Designing a minibinder against a 2Fe-2S cluster binding protein

Our target is a 2Fe-2S iron-sulfur cluster binding domain-containing protein from the TACK group: MVKVVIDGKEVEVEPGTTILEAAERLGIKIPTLCYYPGVFGEATCRVCVVEIVKSGKIVPSCAFPVSEGLVVETDNDRIRENRRLALEVILAIHKIKCQSCPRKGGYCELLELCREYGVEGIPVCAECPLHEDDCLLVKGELCLGPLTVSGCGGICMYERRVCEGCRGPVTRSDVIEEAVKLYMRYGINLDRVLAKLGKYYSSSPQYDRVVKLITGFFQGKSKEVVDS

We start from this 81-residue minibinder: SFEILIKLFKKKFKKFSYTNIYFNILKRIFEAAIRSSPDDRDYYRRLYQRFLEIFKRDNGDDDDDEDMKELIEIFREILFN

The predicted pose of the binder on its target:
């Protein structure tokens, strides 16, 4: 048995126990995204990082074994900065398809962690309470959620109102492409989308670029053609 | 050329280490940047640089493999040039 101190709480565990497992025995929650389809296949995300107090090193709790006298902190400013960065990496290398995600209308751990750590760039659809079958686009109503940056909690859709785009446009071309695919699937044409953008999107520094991308994707241009 | 470097790197890093985990993340950022549109590439460049800086700050680079350090710098040069 080895003694470890996690957030000031002592626990004795078998040799080879990970910091994560030891923390679980103490009822201390460490966030994890050890397996995320299409991004990480193994526990390499670094969302589970903790600080070794003696050395000041930031290590992954899911893979780092305890040793006698180890003292660990699981939440402080340096840890939160490392977790925020890990989440930003996950978003950067993950193809974001919240507009048609099977988890739409339900719980998304990635989204909840991004909210907690202040990581943006996910479309409003990730926060939308409506299941895919209940999406307002199905009824032909022009919702800007697929193109709009999340952070409002999907408030309008809770009241069965379309997103008007008040938080401004997403800027990643792959997210915009998925939005356009969704609009075309439900018969919403380019002219309707463009007519609605000006109210809130025109103040975005990337407005002209976003309009160009939307237009190109509606015209059937591939991501390689529009993005190049 | 970087394909050869990737294959060589896989061959050298068979042992578990959280430094290897860190490098795998940098490699994935690099790969995403190369596959991204030119318009999105500055985002991936900044992410690569931020991740490298934070890791050095919080873990130091005294324990890093010299071959890994060389590959990280080559990726950085490709991304920023």
């Amino acid at each position: 048995m080895v003694k470890v101190v996690i957030d000031g709480k002592e626990v004795e565990v078998e040799p080879g126990t990970t910091i994560l497992e030891a923390a679980e025995r103490l009822g201390i929650k460490i966030p994890t995204l050890c397996y995320y389809p299409g991004v990480f296949g193994e526990a390499t995300c670094r969302v589970c990082v903790v600080e070794i107090v003696k050395s000041g090193k930031i290590v992954p709790s899911c893979a780092f074994p305890v040793s006698e006298g180890l003292v660990v902190e699981t939440d402080n400013d340096r840890i939160r900065e490392n977790r925020r960065l890990a989440l930003e990496v996950i978003l950067a290398i993950h193809k974001i398809k919240c507009q048609s995600c099977p988890r739409k209308g339900g719980y998304c751990e990635l989204l909840e962690l991004c909210r907690e750590y202040g990581v943006e760039g996910i479309p409003v659809c990730a926060e939308c309470p409506l299941h895919e079958d209940d999406c307002l686009l199905v009824k032909g109503e022009l919702c800007l959620g697929p193109l709009t940056v999340s952070g409002c909690g999907g408030i309008c859709m809770y009241e069965r109102r379309v997103c008007e785009g008040c938080r401004g446009p997403v800027t990643r071309s792959d997210v915009i492409e998925e939005a356009v695919k969704l609009y075309m699937r439900y018969g919403i044409n380019l002219d309707r989308v463009l007519a609605k953008l000006g109210k809130y999107y025109s103040s975005s520094p990337q407005y002209d670029r976003v309009v160009k991308l939307i237009t190109g994707f509606f015209q059937g241009k591939s991501k390689e053609v529009v993005d190049s | 050329s970087f394909e050869i470097l990737i294959k060589l790197f896989k061959k050298k890093f068979k042992k578990f280490s959280y430094t290897n985990i860190y490098f795998n993340i940098l490699k994935r950022i690099f790969e995403a940047a190369i596959r991204s549109s030119p318009d999105d590439r500055d985002y991936y460049r900044r992410l690569y640089q931020r991740f490298l800086e934070i890791f050095k700050r919080d873990n130091g680079d005294d324990d890093d493999d010299e071959d890994m350090k060389e590959l990280i710098e080559i990726f950085r040069e490709i991304l920023f040039n």

The site centres on a target helix that runs from charged and polar Arg78, Glu81 and Asn82 to largely hydrophobic Leu85, Val89, Ala92 and Ile93. The binder lays its second and third helices against it, while its loops reach toward target Ile58 and Ser173. All the structures here, and all verdicts on binding, are computed rather than measured. Each trial edits the current lead, initially the starting design.

1. We begin with Y18R, L47I, F55N and R57Y, and against the current lead this variant loses heavily on predicted affinity. Binder Tyr18 rests on target Val59 and Phe64, Leu47 on Glu88 and Val89, and Arg57 pairs with Glu81. The variant has no reliable pose, so we cannot assign the blame.

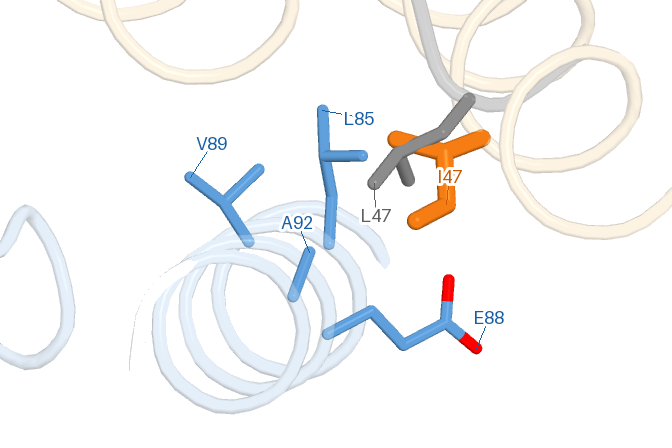
L47I near target Leu85, Glu88, Val89 and Ala92, with the old side chain gray, the new one orange and target residues blue. Each close-up shows one of several predicted models, with close polar atoms joined by dashes; a bond that most other predictions lack is treated as absent in the text.

2. Next comes I54V, in helix 3, and predicted affinity goes up. The smaller side chain keeps target Leu85 and trades Glu81 for Asn82. The binder shifts, bringing its Ile21 onto Ile58, Ile25 onto Leu85 and Arg28 into a hydrogen bond with Thr44, though some earlier packing is lost. Removing one carbon may let it settle better. This becomes the current lead.

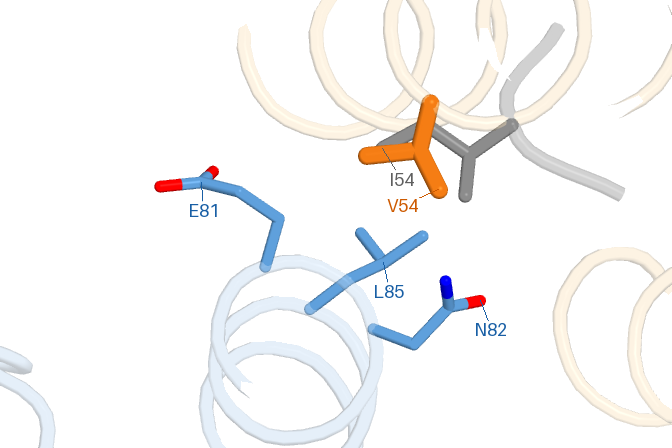
I54V beside target Glu81, Asn82 and Leu85.

3. The effect of R28I, in helix 2, on modelled binding is detrimental. Arginine hydrogen-bonds to target Thr44 and lies against Val89; isoleucine keeps Val89 and adds Ile93. In these surroundings, the new hydrophobic contact apparently does not repay the lost bond.

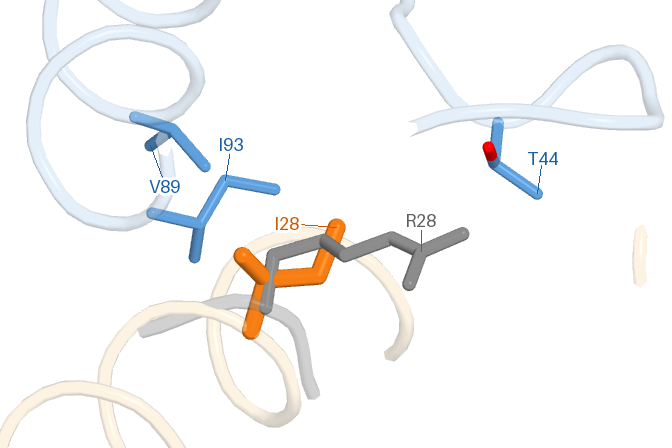
R28I with target Thr44, Val89 and Ile93.

4. I25L seems to diminish predicted affinity sharply. This helix 2 residue leaves target Leu85 for Arg46, the pose moves, and binder Ile21 comes off Ile58. The two side chains are isomers, so the position of the branch probably matters.

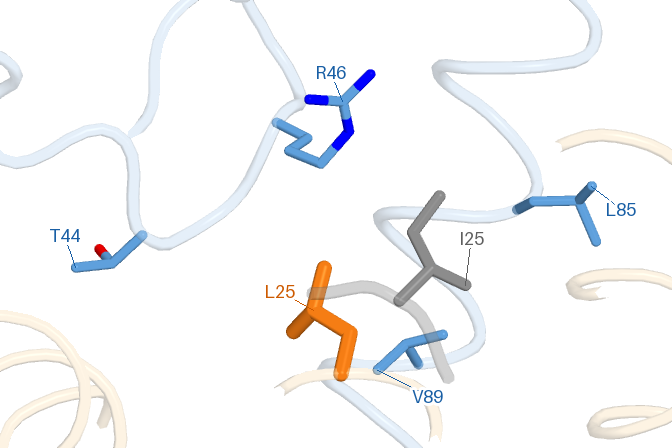
I25L among target Thr44, Arg46, Leu85 and Val89.

5. With Y18G, P38S and D58N, all in loops, the variant wins on predicted affinity. Positions 18 and 38 have little or no target contact before or after. Asn58 keeps the hydrogen bond to target Asn82 and turns a salt bridge with Arg78 into a hydrogen bond. Binder Tyr22 also bonds to Asn82, and Arg57 replaces Arg50 as the partner of Glu81. The rearranged polar network may help, but the credit is shared, and we carry all three edits forward.

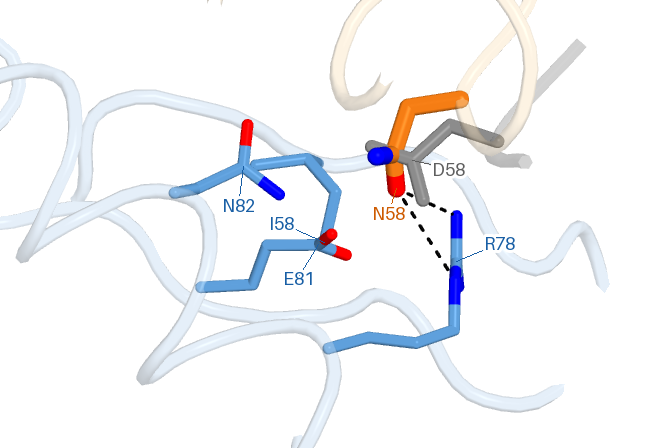
D58N near target Ile58, Arg78, Glu81 and Asn82.

6. Predicted affinity for the I6V variant stays about the same. Neither side chain at this helix 1 position keeps contact with the target, so a neutral result makes sense. We keep Ile6.

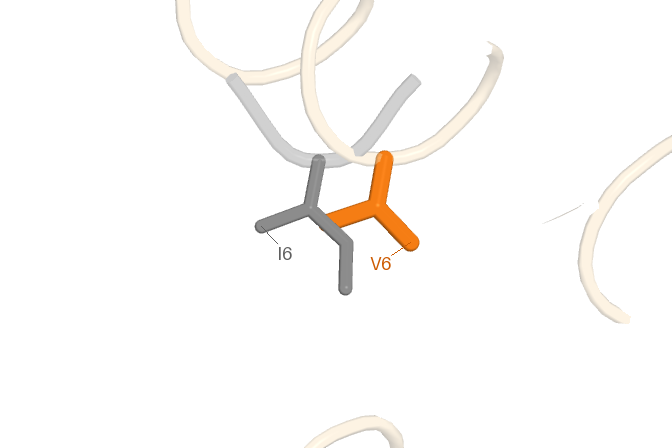
I6V, with no target residue close enough to draw.

7. The effect of T19K on computed binding is essentially neutral. The added positive charge sits in a loop and, like the threonine, finds no lasting partner on the target. Thr19 stays.

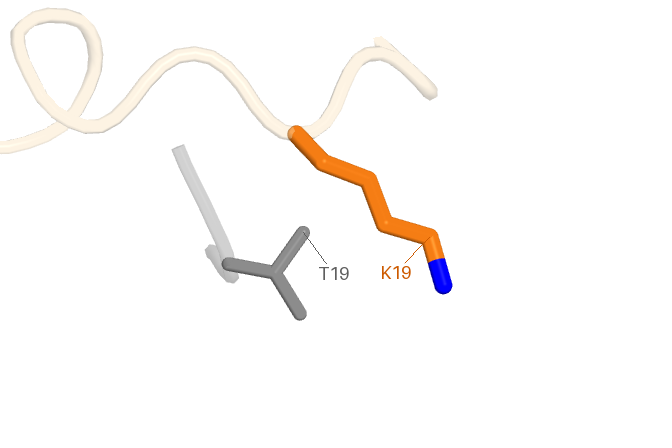
T19K, with the old binder laid onto the new pose and no target residue close enough to draw.

8. Together, R28M, S37N and D40G seem to diminish predicted affinity. Methionine keeps target Val89 but cannot repeat arginine's bond to the Thr44 backbone. Asn37 picks up Glu224, while glycine gives up Asp40's hydrogen bonds to Ser173 and salt bridge with Arg209. Binder Asp39 and Tyr43 lose contacts too, so the release of this polar patch is a plausible cause.

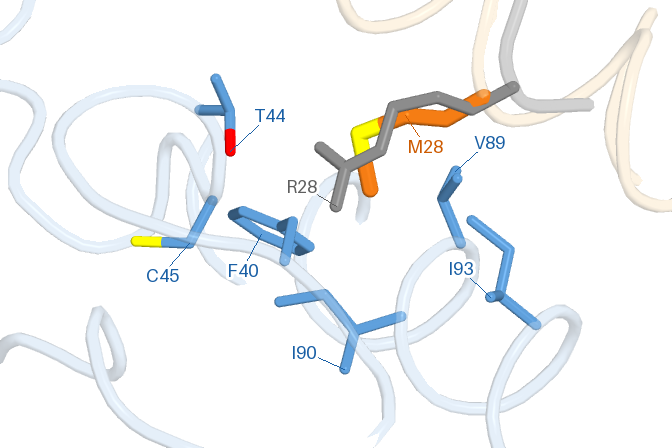
R28M with target Phe40, Thr44, Val89 and Ile93.

9. Against the current lead, the R28K, I29A and V54A variant loses by a wide margin on predicted affinity. Lys28 lies on target Phe40 and Ile93, without the Thr44 bond. Ala29 only grazes Val89, Ala54 no longer packs on Glu81 or Leu85, and binder Asn58 lets go of Asn82. The alanines are probably too short to fill the interface, although neither is tested alone.

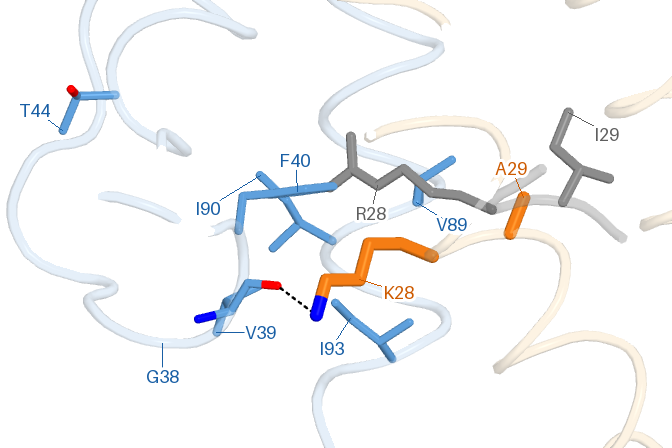
R28K and I29A near target Phe40, Thr44, Val89 and Ile93.

10. With I21V, R28I and D39N, predicted affinity goes down. The shorter Val21 keeps target Arg46 but loses Pro60. Ile28 exchanges the Thr44 bond for packing on Phe40 and Ile93, and Asn39 loses both a backbone bond to Arg209 and contact with Leu213. Any of these losses could contribute.

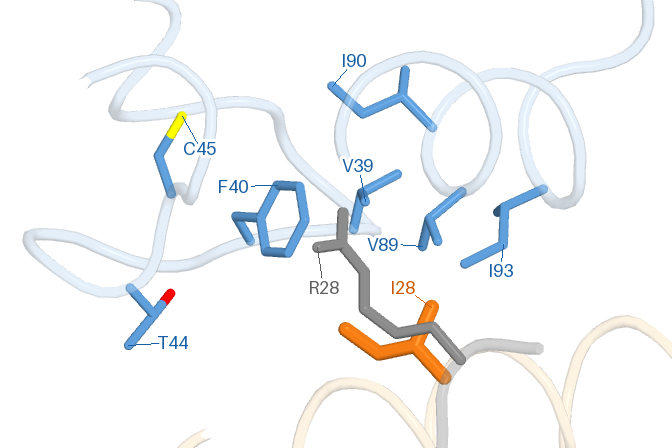
R28I among target Phe40, Thr44, Val89 and Ile93.

11. The effect of Y22L, in helix 2, on modelled binding is strongly detrimental. Tyrosine hydrogen-bonds to target Asn82, which leucine's side chain cannot do. This particular design may depend on that bond, but with no trustworthy pose for the variant, we can only infer so.

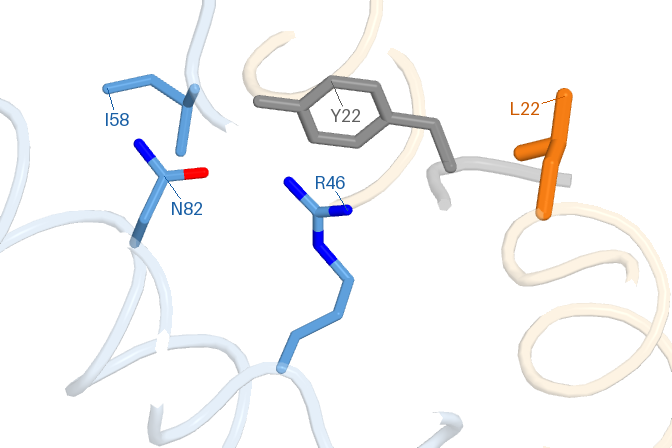
Y22L near target Arg46, Ile58 and Asn82.

12. Combining Y22L, N24D, R28I and I29L seems to enhance predicted affinity. Leu22 merely brushes target Asn82 and Leu85, but position 24, previously idle, now forms a salt bridge with Arg46. Ile28 gives up Thr44 and nestles among Val39, Phe40, Val89 and Ile93, while Leu29 stays on Val89. Binder Ile21 gains Val49 and Ile25 gains Ala86 and Val89, though Asn58 loses Arg78. Notice that Y22L and R28I each lost alone. Perhaps the salt bridge and broader packing make the old hydrogen bonds dispensable. All four edits enter the current lead.

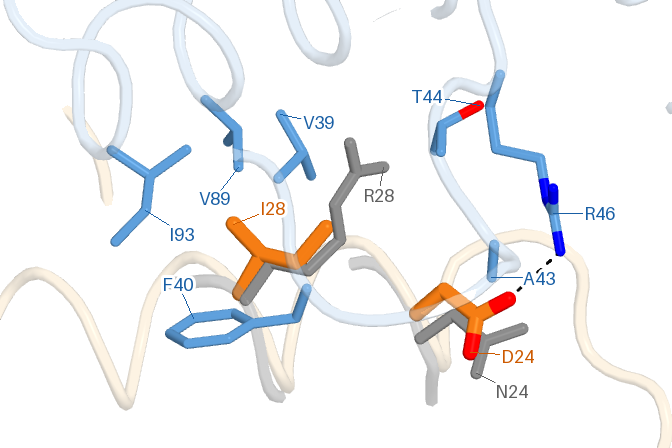
R28I and N24D with target Val39, Phe40, Arg46, Val89 and Ile93.

13. Against the current lead, the L29W variant loses badly on predicted affinity. Tryptophan still touches target Val89, but binder Ile28 comes off Val39 and Ala32 off Ala92. The bulky ring may push its neighbours away, at a cost that new polar contacts from binder Tyr43 and Asp62 do not cover.

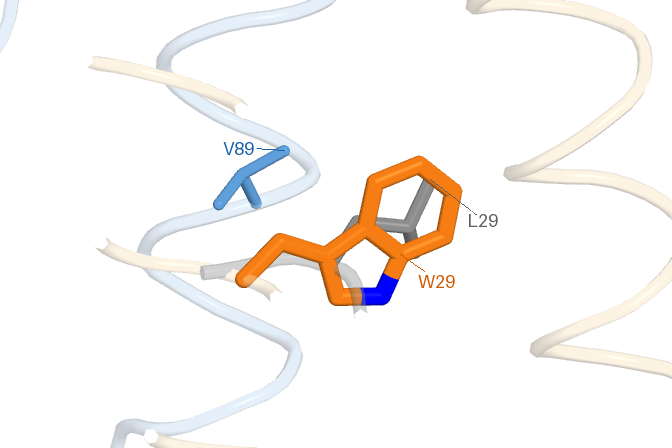
L29W beside target Val89.

14. With D40E, Y44F, R57Y and N58D, predicted affinity goes down steeply. The edits lengthen the acid that holds target Ser173 and Arg209, strip the hydroxyl from the ring on Ala92, remove the charge paired with Glu81 and put an acid beside Asn82. No dependable pose emerges to tell us which matters most.

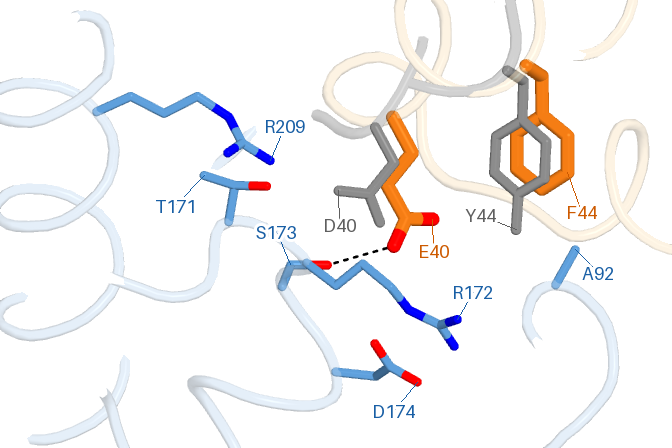
D40E and Y44F near target Ala92, Arg172, Ser173 and Arg209.

15. The effect of L22R, I25F, I28P and D40A on computed binding is severely detrimental. Again the pose is too uncertain to read. Phenylalanine may crowd the space by target Leu85 and Val89, proline may distort helix 2, and alanine cannot pair with Arg209.

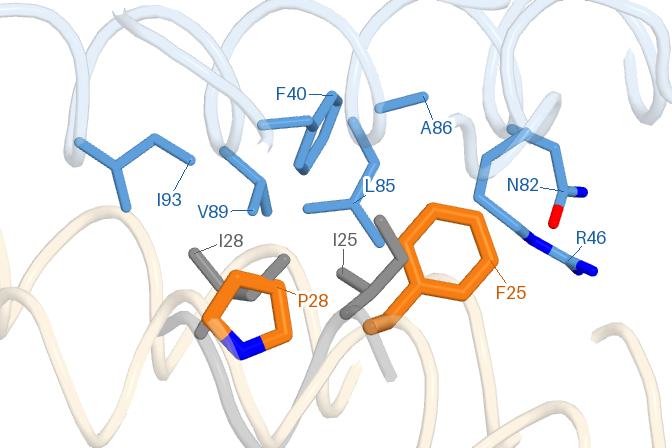
I25F and I28P near target Phe40, Arg46, Leu85 and Val89.

16. D39R seems to leave predicted affinity largely intact. This loop residue keeps its bond to target Arg209 and its contact with Leu213, and adds Ser173. The bond comes from the binder's backbone, which may explain why reversing the charge matters so little. We keep Asp39.

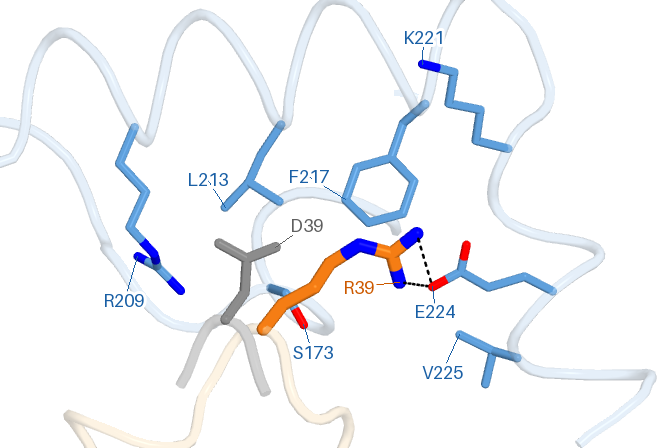
D39R near target Ser173, Arg209 and Leu213.

The best design is therefore the one from trial 12, carrying Y18G, Y22L, N24D, R28I, I29L, P38S, I54V and D58N. It is predicted to bind far better than the start, with a confidently modelled interface.

Here is its sequence: SFEILIKLFKKKFKKFSGTNILFDILKILFEAAIRSSSDDRDYYRRLYQRFLEVFKRNNGDDDDDEDMKELIEIFREILFN

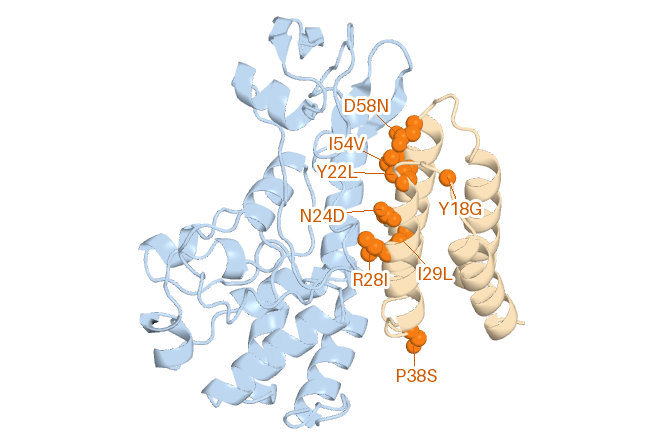
The final complex, with the target pale blue, the binder pale orange and side chains that differ from the start as orange spheres.

So what does this target want? The predictions favor well-fitted aliphatic side chains at the centre: binder Ile25 on target Leu85 and Val89, Leu29 on Val89, and Val54 between Glu81, Asn82 and Leu85. Binder Ile21 extends the packing to target Val49 and Pro60, and Ala32 and Tyr44 cover Ala92. Binder Ile28 suits the patch around target Phe40 and Ile93, but wins only alongside Leu22, Asp24 and Leu29.

Around that core, the predictions favor complementary polar partners: binder Asp24 for target Arg46, Asp40 for Ser173 and Arg209, Arg50 for Glu88, Arg57 for Glu81, and Asn58 for Asn82. None is tested alone, though every variant that alters Asp40 or Arg57 fares worse. Binder positions 6, 19 and 39 tolerate the single edits tried there.

The predictions argue against leucine at 25, tryptophan at 29, trimming the core to alanine, and removing the hydrogen bonds at 22 or 28 without new contacts to take their place.